# Side-chain edits in a minibinder against a Clostridium transcriptional regulator

A tyrosine flanked by leucines marks the largely helical site addressed here, on a transcriptional regulator (an effector binding domain protein) from Clostridium. The target sequence may represent only one domain, and the binder was a two-helix miniprotein of 68 residues. All structures were computer models, and all binding outcomes were predicted from them rather than measured.

Target: MKDLFTIGEISKLFNVNIGTLRYYDEIDLFKPIFIDRTNSYRYYSTDQFEQLNTIKYLKALGMSLNTIDYHLKKRSIDNIIELFEKQKKITEEKIKRTRTYKAKNSKQNKSN

Starting binder: ESKRFKKIAKIIKEFDSMFQSLVDKVKEKLSKKGGSGDEEKIIEEFMKRLYELFKLFKEKVKKVPKEE

Predicted starting complex, target first:
Amino acid sequence: MKDLFTIGEISKLFNVNIGTLRYYDEIDLFKPIFIDRTNSYRYYSTDQFEQLNTIKYLKALGMSLNTIDYHLKKRSIDNIIELFEKQKKITEEKIKRTRTYKAKNSKQNKSN
Amino acid sequence: ESKRFKKIAKIIKEFDSMFQSLVDKVKEKLSKKGGSGDEEKIIEEFMKRLYELFKLFKEKVKKVPKEE
Repeated sequence: MKDLFTIGEISKLFNVNIGTLRYYDEIDLFKPIFIDRTNSYRYYSTDQFEQLNTIKYLKALGMSLNTIDYHLKKRSIDNIIELFEKQKKITEEKIKRTRTYKAKNSKQNKSN
Repeated sequence: ESKRFKKIAKIIKEFDSMFQSLVDKVKEKLSKKGGSGDEEKIIEEFMKRLYELFKLFKEKVKKVPKEE
């Protein structure tokens, strides 16, 4: 709740009409993180501010919403792939260090 | 409007001028180049710069105290 903003608050913060935010939800371009079951109000989090700003400024460049949606989805996939590649590299380095250490220990034990 | 809301609104407004300046520069480059191949490269560079500004923006928003 402390990091959640109503659609009205988001509209004020980013100077984007509520109708535009509703439309973004309807076309799956920018969706609320939470919808309150009791009042059906849309809530957004600060974690989503980057995505909304991206939409706003790509529109300011004259991009269509379809083109914006493509770039947002491409960038999310690229970020996920980059994170997996970084984790894979870290894991591979840990495996190399573990194997080298075990090999050294085996030689010492035999010498004793 | 809460104190947290007002602080976040100030941060958004501060960064909006930086984003708008970036948009203006990219629009100038796009109007001068014209070719579709050049446009894609210019857009890619814009996205990288935009992402860098968003990282700074996110860090500033995170530093705003959460209210009870």

The binder's first helix ran from target Leu13 past Tyr57 to Leu61, and its second lay along target Thr46 to Leu58. Each variant was made from, and compared with, the best design so far, called the incumbent. Edits always refer to the binder.

## 1. Arg4Asp, Ile43His and Lys66Ser

Together, Arg4Asp, Ile43His and Lys66Ser were predicted to be very harmful. No reliable complex emerged. In the first helix, Arg4 had formed a salt bridge with target Asp3 and a hydrogen bond to the target's Lys2 backbone, whereas second-helix Ile43 and Lys66 only grazed the target. Placing one acid beside another may have caused repulsion, although no edit was isolated.

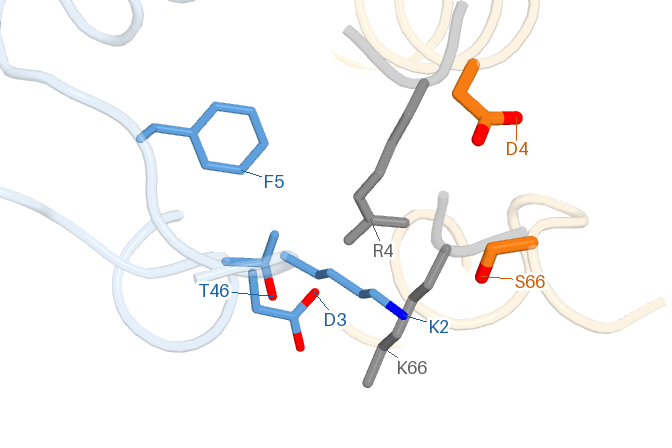
Arg4Asp and Lys66Ser, laid onto the incumbent's pose near target Lys2 and Asp3, with old side chains gray, new ones orange and target residues blue. Dashes in these pictures mark polar contacts in a single prediction; some don't hold up in repeat predictions, and the text doesn't count them.

## 2. Arg4Lys and Phe5Ile

A large harmful effect was predicted for Arg4Lys with Phe5Ile. The binder could not be placed confidently. Its Phe5 ring had rested against target Phe5, Glu9, Lys12 and Leu13, a surface that isoleucine might cover poorly. Lysine kept the positive charge at position 4 but lacks arginine's broad hydrogen-bonding group, so either edit could have contributed.

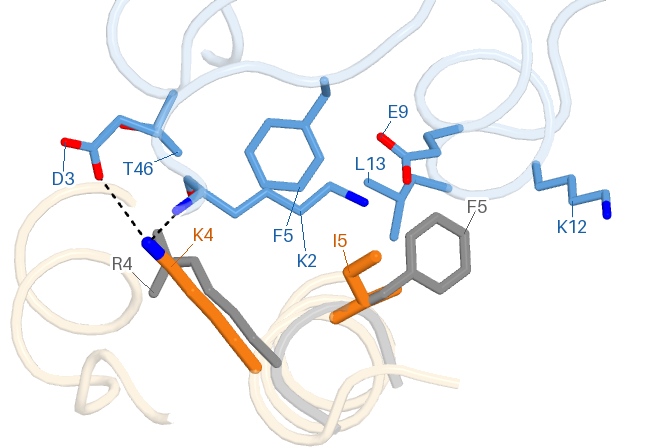
Phe5Ile and Arg4Lys near target Asp3, Phe5, Glu9, Lys12 and Leu13.

## 3. Phe5Leu and Glu67Ile

The pairing of Phe5Leu and Glu67Ile was predicted to be strongly harmful. Again the model settled on no dependable arrangement. Glu67, near the binder's C-terminus, had only brushed target Lys2, making the lost ring the likelier cause. Hydrophobicity alone seemed insufficient at position 5.

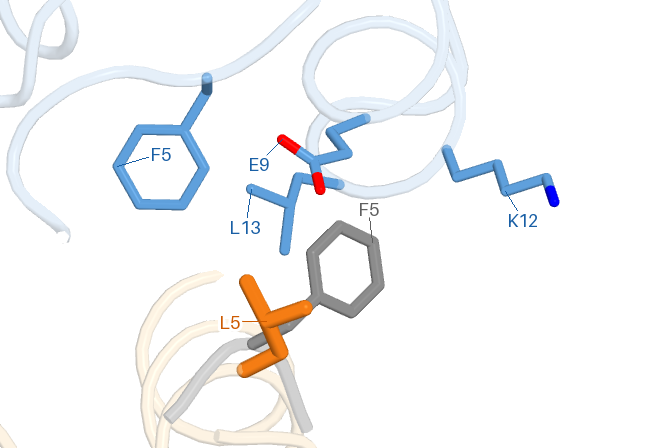
Phe5Leu beside target Phe5, Glu9, Lys12 and Leu13.

## 4. Ile8Val

Ile8Val was predicted to be harmful. This first-helix position still touched target Phe5 and Leu13, and binder Met47 gained packing against target Arg75, so no lost contact explained the result. Valine, one carbon smaller, may have filled the space less snugly. The starting design remained the incumbent.

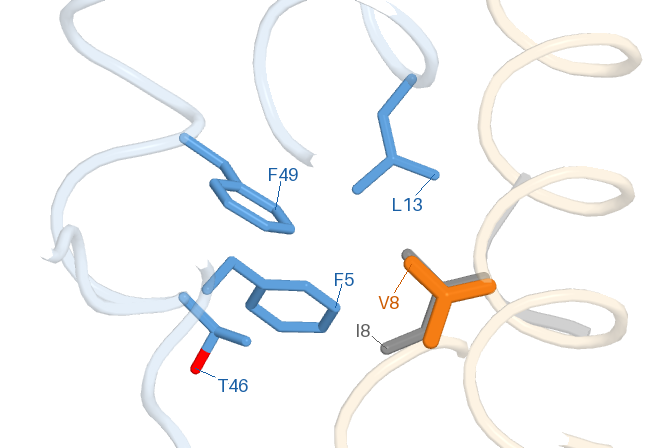
Ile8Val with target Phe5, Leu13, Thr46 and Phe49.

## 5. Phe5Val and Glu44Asp

Combining Phe5Val with Glu44Asp was predicted to be severely harmful. No trustworthy pose was found. Glu44, in the second helix, had lacked a stable target partner, so suspicion fell mainly on valine, which probably could not span the patch covered by phenylalanine.

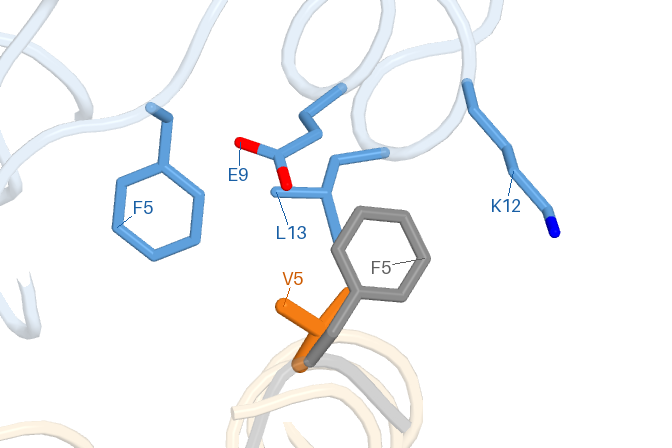
Phe5Val near target Phe5, Glu9, Lys12 and Leu13.

## 6. Leu50Thr, Phe54Thr and Val61Gln

The second-helix edits Leu50Thr, Phe54Thr and Val61Gln were predicted to be harmful as a set. Position 54 kept target Glu50 but lost target Asn53 and Thr54. The new Thr50 picked up the target's Thr54, and Gln61 met target Thr46 as valine had. Reduced packing, or threonine's poor fit in helices, might explain the decline.

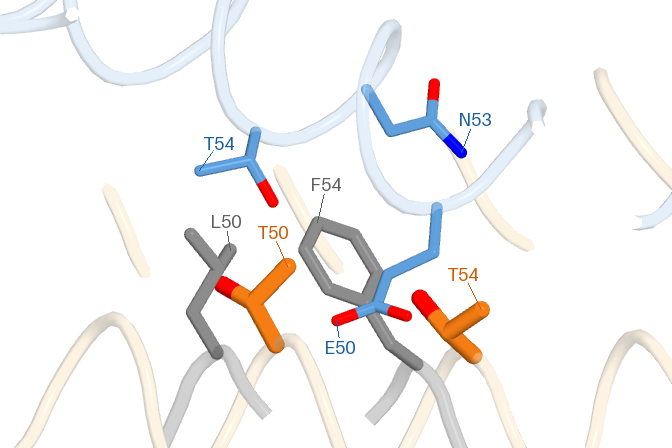
Phe54Thr and Leu50Thr facing target Glu50, Asn53 and Thr54.

## 7. Tyr51Ser

Tyr51Ser was predicted to be very helpful. The second-helix tyrosine had leaned on target Arg75, whereas serine hydrogen-bonded to target Glu50. Elsewhere, binder Glu40 gained a hydrogen bond to target Tyr70 and binder Phe19 reached target Asn53, while binder Asp16 lost its salt bridge to target Lys56. A small hydroxyl side chain plausibly let the helices seat better. This variant became the incumbent.

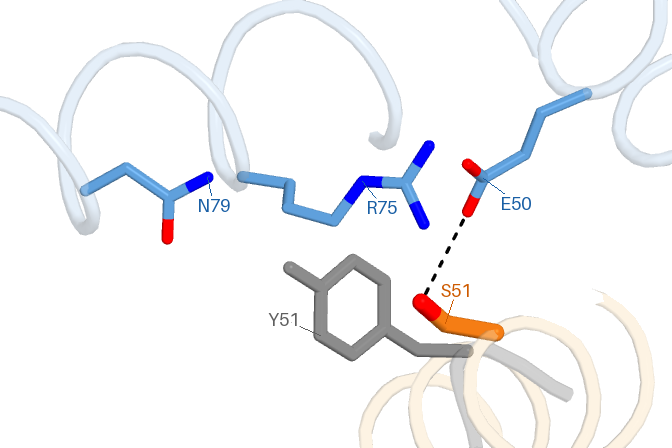
Tyr51Ser with target Glu50, Arg75 and Asn79.

## 8. Phe5Asn and Lys27Tyr

Introducing Phe5Asn and Lys27Tyr was predicted to be highly harmful. The binder shifted on the target. Asn5 hydrogen-bonded to target Glu9 but gave up the ring's packing. Farther along the first helix, Lys27 had bonded to the target's Ala60 backbone and lain against its Leu61, while tyrosine found no lasting partner. Loosening both ends of the helix may have caused the shift.

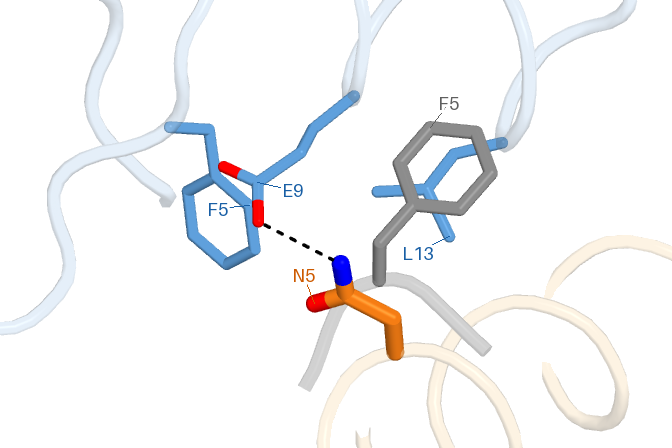
Phe5Asn near target Phe5, Glu9 and Leu13, with the old binder laid onto the new pose.

## 9. Val26Phe and Met47Ser

For Val26Phe with Met47Ser, the prediction was a large harmful change. First-helix Val26 had packed against target Leu61, which the bulkier ring hardly reached. Second-helix Met47 had contacted target Leu58, His71, Leu72 and Arg75, and serine retained only His71, adding a hydrogen bond to it. That bond apparently did not offset the nonpolar packing lost at the two positions.

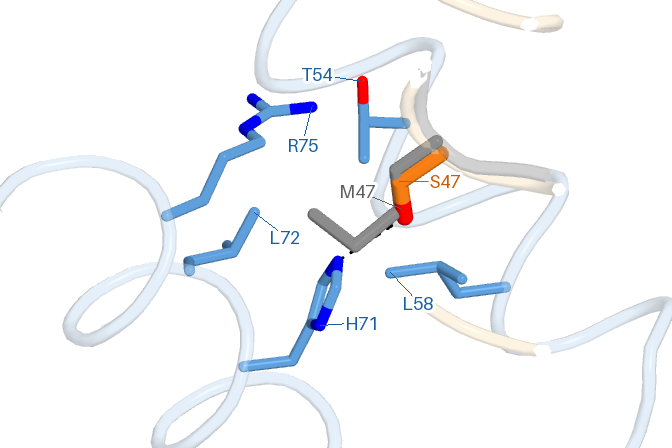
Met47Ser among target Leu58, His71, Leu72 and Arg75.

## 10. Glu40Asp and Met47Phe

Glu40Asp and Met47Phe were jointly predicted to be very harmful. The shorter acid at position 40, in the second helix, no longer reached target Tyr70 or Lys74. Phe47 kept the methionine's partners except target Leu72, but binder Phe46 and Leu50 both left target Tyr57. The rigid ring may have displaced its neighbors, though the edits were not separated.

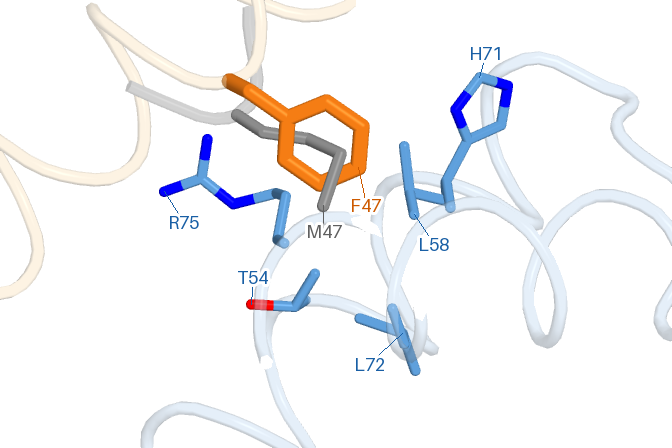
Met47Phe among target Leu58, His71, Leu72 and Arg75.

## 11. Ile12Phe and Pro65Ile

Ile12Phe with Pro65Ile was predicted to be helpful. In the first helix, Phe12 kept target Leu13 and Phe14 and extended to target Phe49, suggesting room for a ring in this aromatic patch. Near the end of the second helix, Ile65 met target Lys2, Asp3 and Thr46, where proline had made no stable contact. Either gain might have outweighed the lost hydrogen bond between binder Asp16 and target Tyr57. Both edits entered the incumbent.

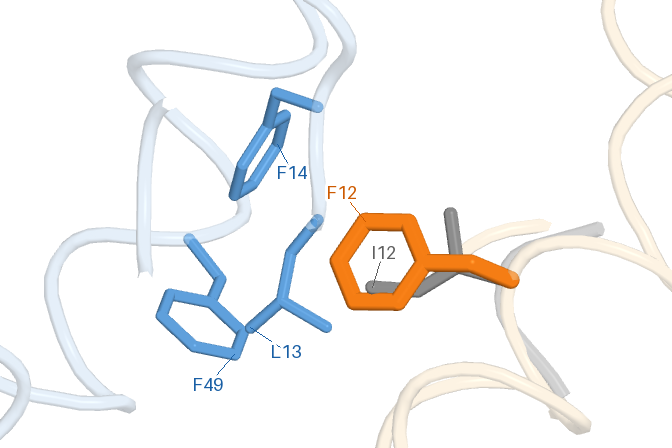
Ile12Phe against target Leu13, Phe14 and Phe49.

## 12. Phe19Ile and Met47Leu

A harmful effect was predicted for Phe19Ile plus Met47Leu. Midway along the first helix, Ile19 kept target Tyr57 but lost target Asn53. Leu47 kept target Leu58 and His71 but lost Leu72 and Arg75. Binder Asp16 regained its bonds to target Lys56 and Tyr57, apparently without making up for the reduced packing.

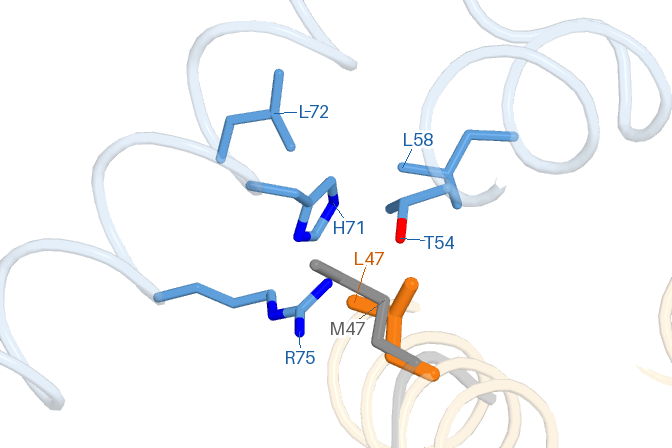
Met47Leu near target Leu58, His71, Leu72 and Arg75.

## 13. Arg4Gln, Phe12Met and Phe46Ile

The trio Arg4Gln, Phe12Met and Phe46Ile was predicted to be strongly harmful. Gln4 touched target Lys2 without arginine's backbone hydrogen bond. Met12 retained only target Phe14. Second-helix Phe46 had spanned target Tyr57, Leu58 and Leu61, of which isoleucine reached only Leu61. Both hydrophobic patches thus lost coverage, a plausible cause that could not be assigned to one edit.

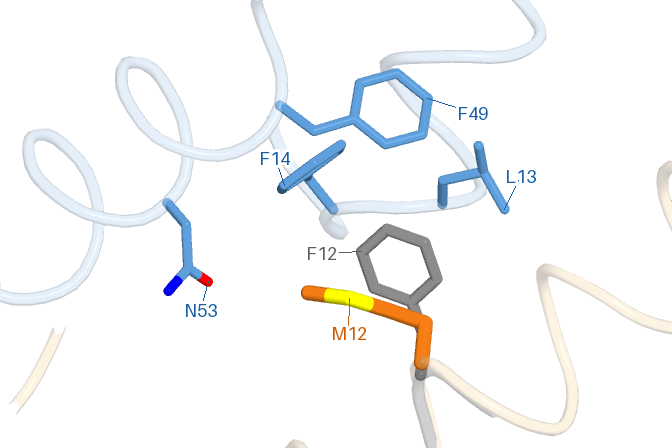
Phe12Met with target Leu13, Phe14, Phe49 and Asn53.

## 14. Glu40Asp, Glu44Asp and Phe46Lys

Glu40Asp, Glu44Asp and Phe46Lys were predicted to be severely harmful in combination. Modelling yielded no credible complex. In the incumbent, Glu40 bonded to target Tyr70, and Glu44 paired with target Lys74 while lying near the like-charged target Asp78. Shortening these acids may have mattered, but a lysine charge in Phe46's hydrophobic surroundings seemed the greater liability.

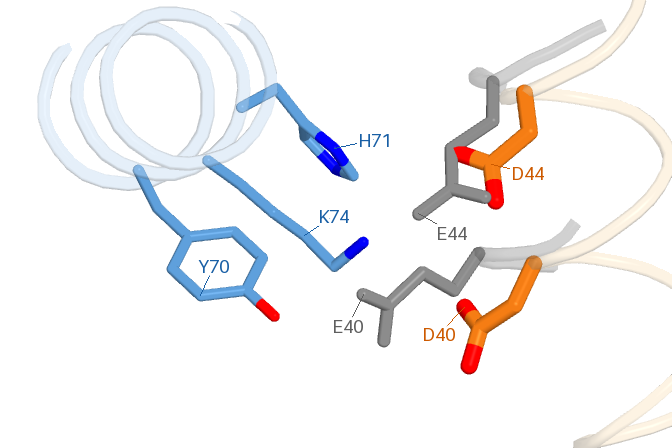
Glu40Asp and Glu44Asp, laid onto the incumbent's pose near target Tyr70, His71 and Lys74.

## 15. Glu1Phe, Phe54Lys and Phe57Met

With Glu1Phe, Phe54Lys and Phe57Met, the predicted effect was very harmful. The binder's N-terminal residue traded a salt bridge with target Lys12 for packing against target Glu9 and Lys12. Lys54 lost target Phe49 but hydrogen-bonded to the target's Glu50 backbone and Thr54. Position 57 stayed marginal, skimming target Asn53 instead of Phe49, and binder Glu40 lost its partners. These mixed changes did not clearly explain so large a decline.

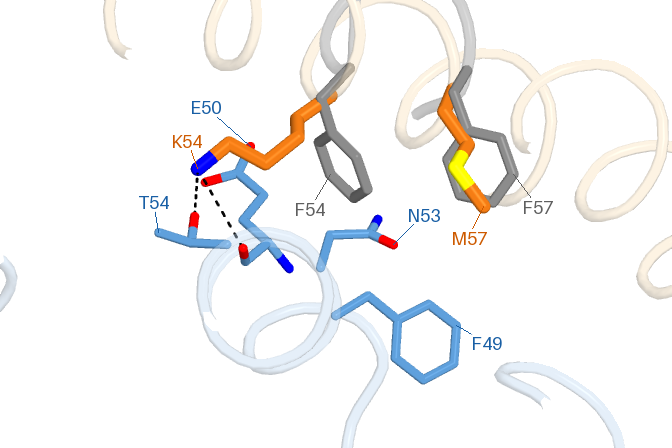
Phe54Lys and Phe57Met facing target Phe49, Glu50, Asn53 and Thr54.

## 16. Met47Leu

Alone, Met47Leu was predicted to be harmless, leaving binding about unchanged. Leucine held target Leu58 but relinquished His71, Leu72 and Arg75, suggesting that those contacts were dispensable. By inference, Phe19Ile was the likelier source of harm in variant 12. The incumbent was retained.

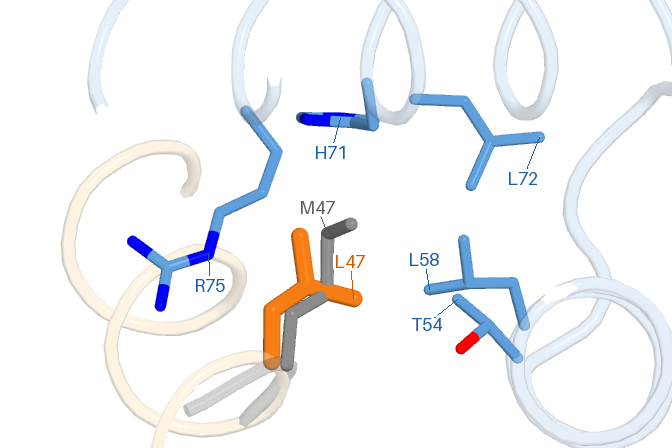
Met47Leu with target Leu58, His71, Leu72 and Arg75.

## 17. Met47Leu, Phe54Ser and Phe57Gln

Met47Leu, Phe54Ser and Phe57Gln together were predicted to be helpful. Leu47 contacted target Leu58 and His71. Ser54 stayed against target Glu50, and both Ser54 and Gln57 hydrogen-bonded to target Asn53, whereas the old rings had offered only packing, marginal in Phe57's case. Binder Lys58 gained a salt bridge with target Asp47 and binder Asp16 bonded to target Tyr57, although binder Glu40 left target Tyr70. Because Met47Leu alone had changed little, the benefit probably came from one or both polar edits. All three were kept.

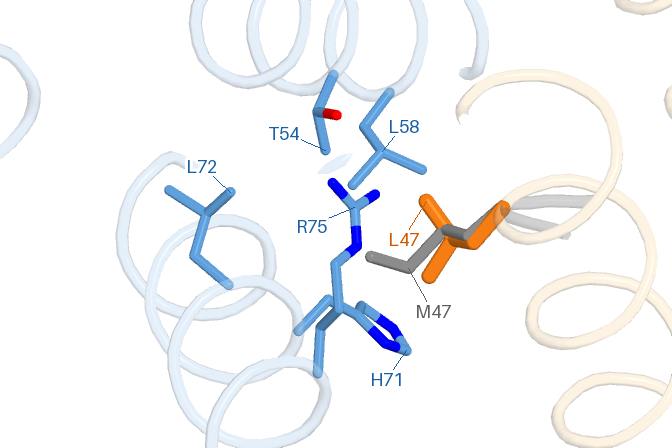
Met47Leu beside target Leu58, His71, Leu72 and Arg75.

## The final design and what the target favors

Variant 17 was the best design overall, carrying Ile12Phe, Met47Leu, Tyr51Ser, Phe54Ser, Phe57Gln and Pro65Ile. Its interface was modelled confidently, and it was predicted to bind far better than the starting design.

Final binder: ESKRFKKIAKIFKEFDSMFQSLVDKVKEKLSKKGGSGDEEKIIEEFLKRLSELSKLQKEKVKKVIKEE

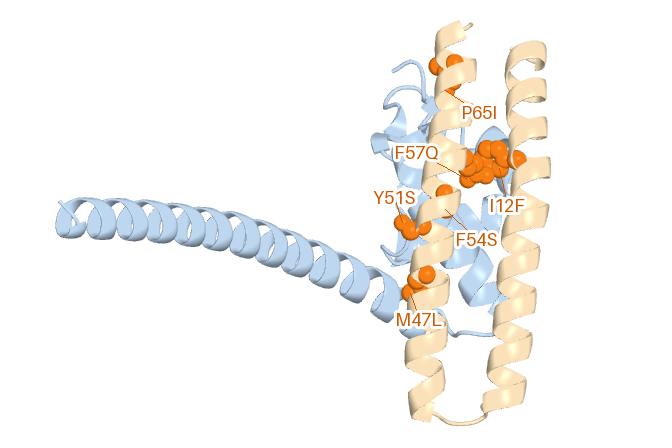
The final complex, with the target pale blue, the binder pale orange and side chains that differ from the start shown as orange spheres.

The predictions favored broad hydrophobic coverage of two target patches. Around target Leu13, Phe14 and Phe49, the preferred binder residues were Phe5, Ile8 and Phe12. Around target Tyr57, Leu58 and Leu61, they were the rings of Phe19 and Phe46, compact Val23 and Val26, and leucine or methionine at position 47.

Along target Glu50 and Asn53, the predictions favored neutral hydrogen-bonding side chains over rings: serine at binder position 51, the only gain traced to a single edit, and serine at 54 with glutamine at 57. Polarity alone was no guarantee, since variants with threonine or lysine at 54 fared worse. At the edges, the best model placed binder Glu44 by target Lys74, binder Lys58 by target Asp47 and binder Ile65 against the target's N-terminus.

The predictions argued against shrinking binder Ile8, replacing the rings at 5, 12, 19 or 46, putting serine or phenylalanine at 47, and placing an acid at position 4 beside target Asp3. Apart from Ile8Val, these cautions rested on combined edits and remained inferences.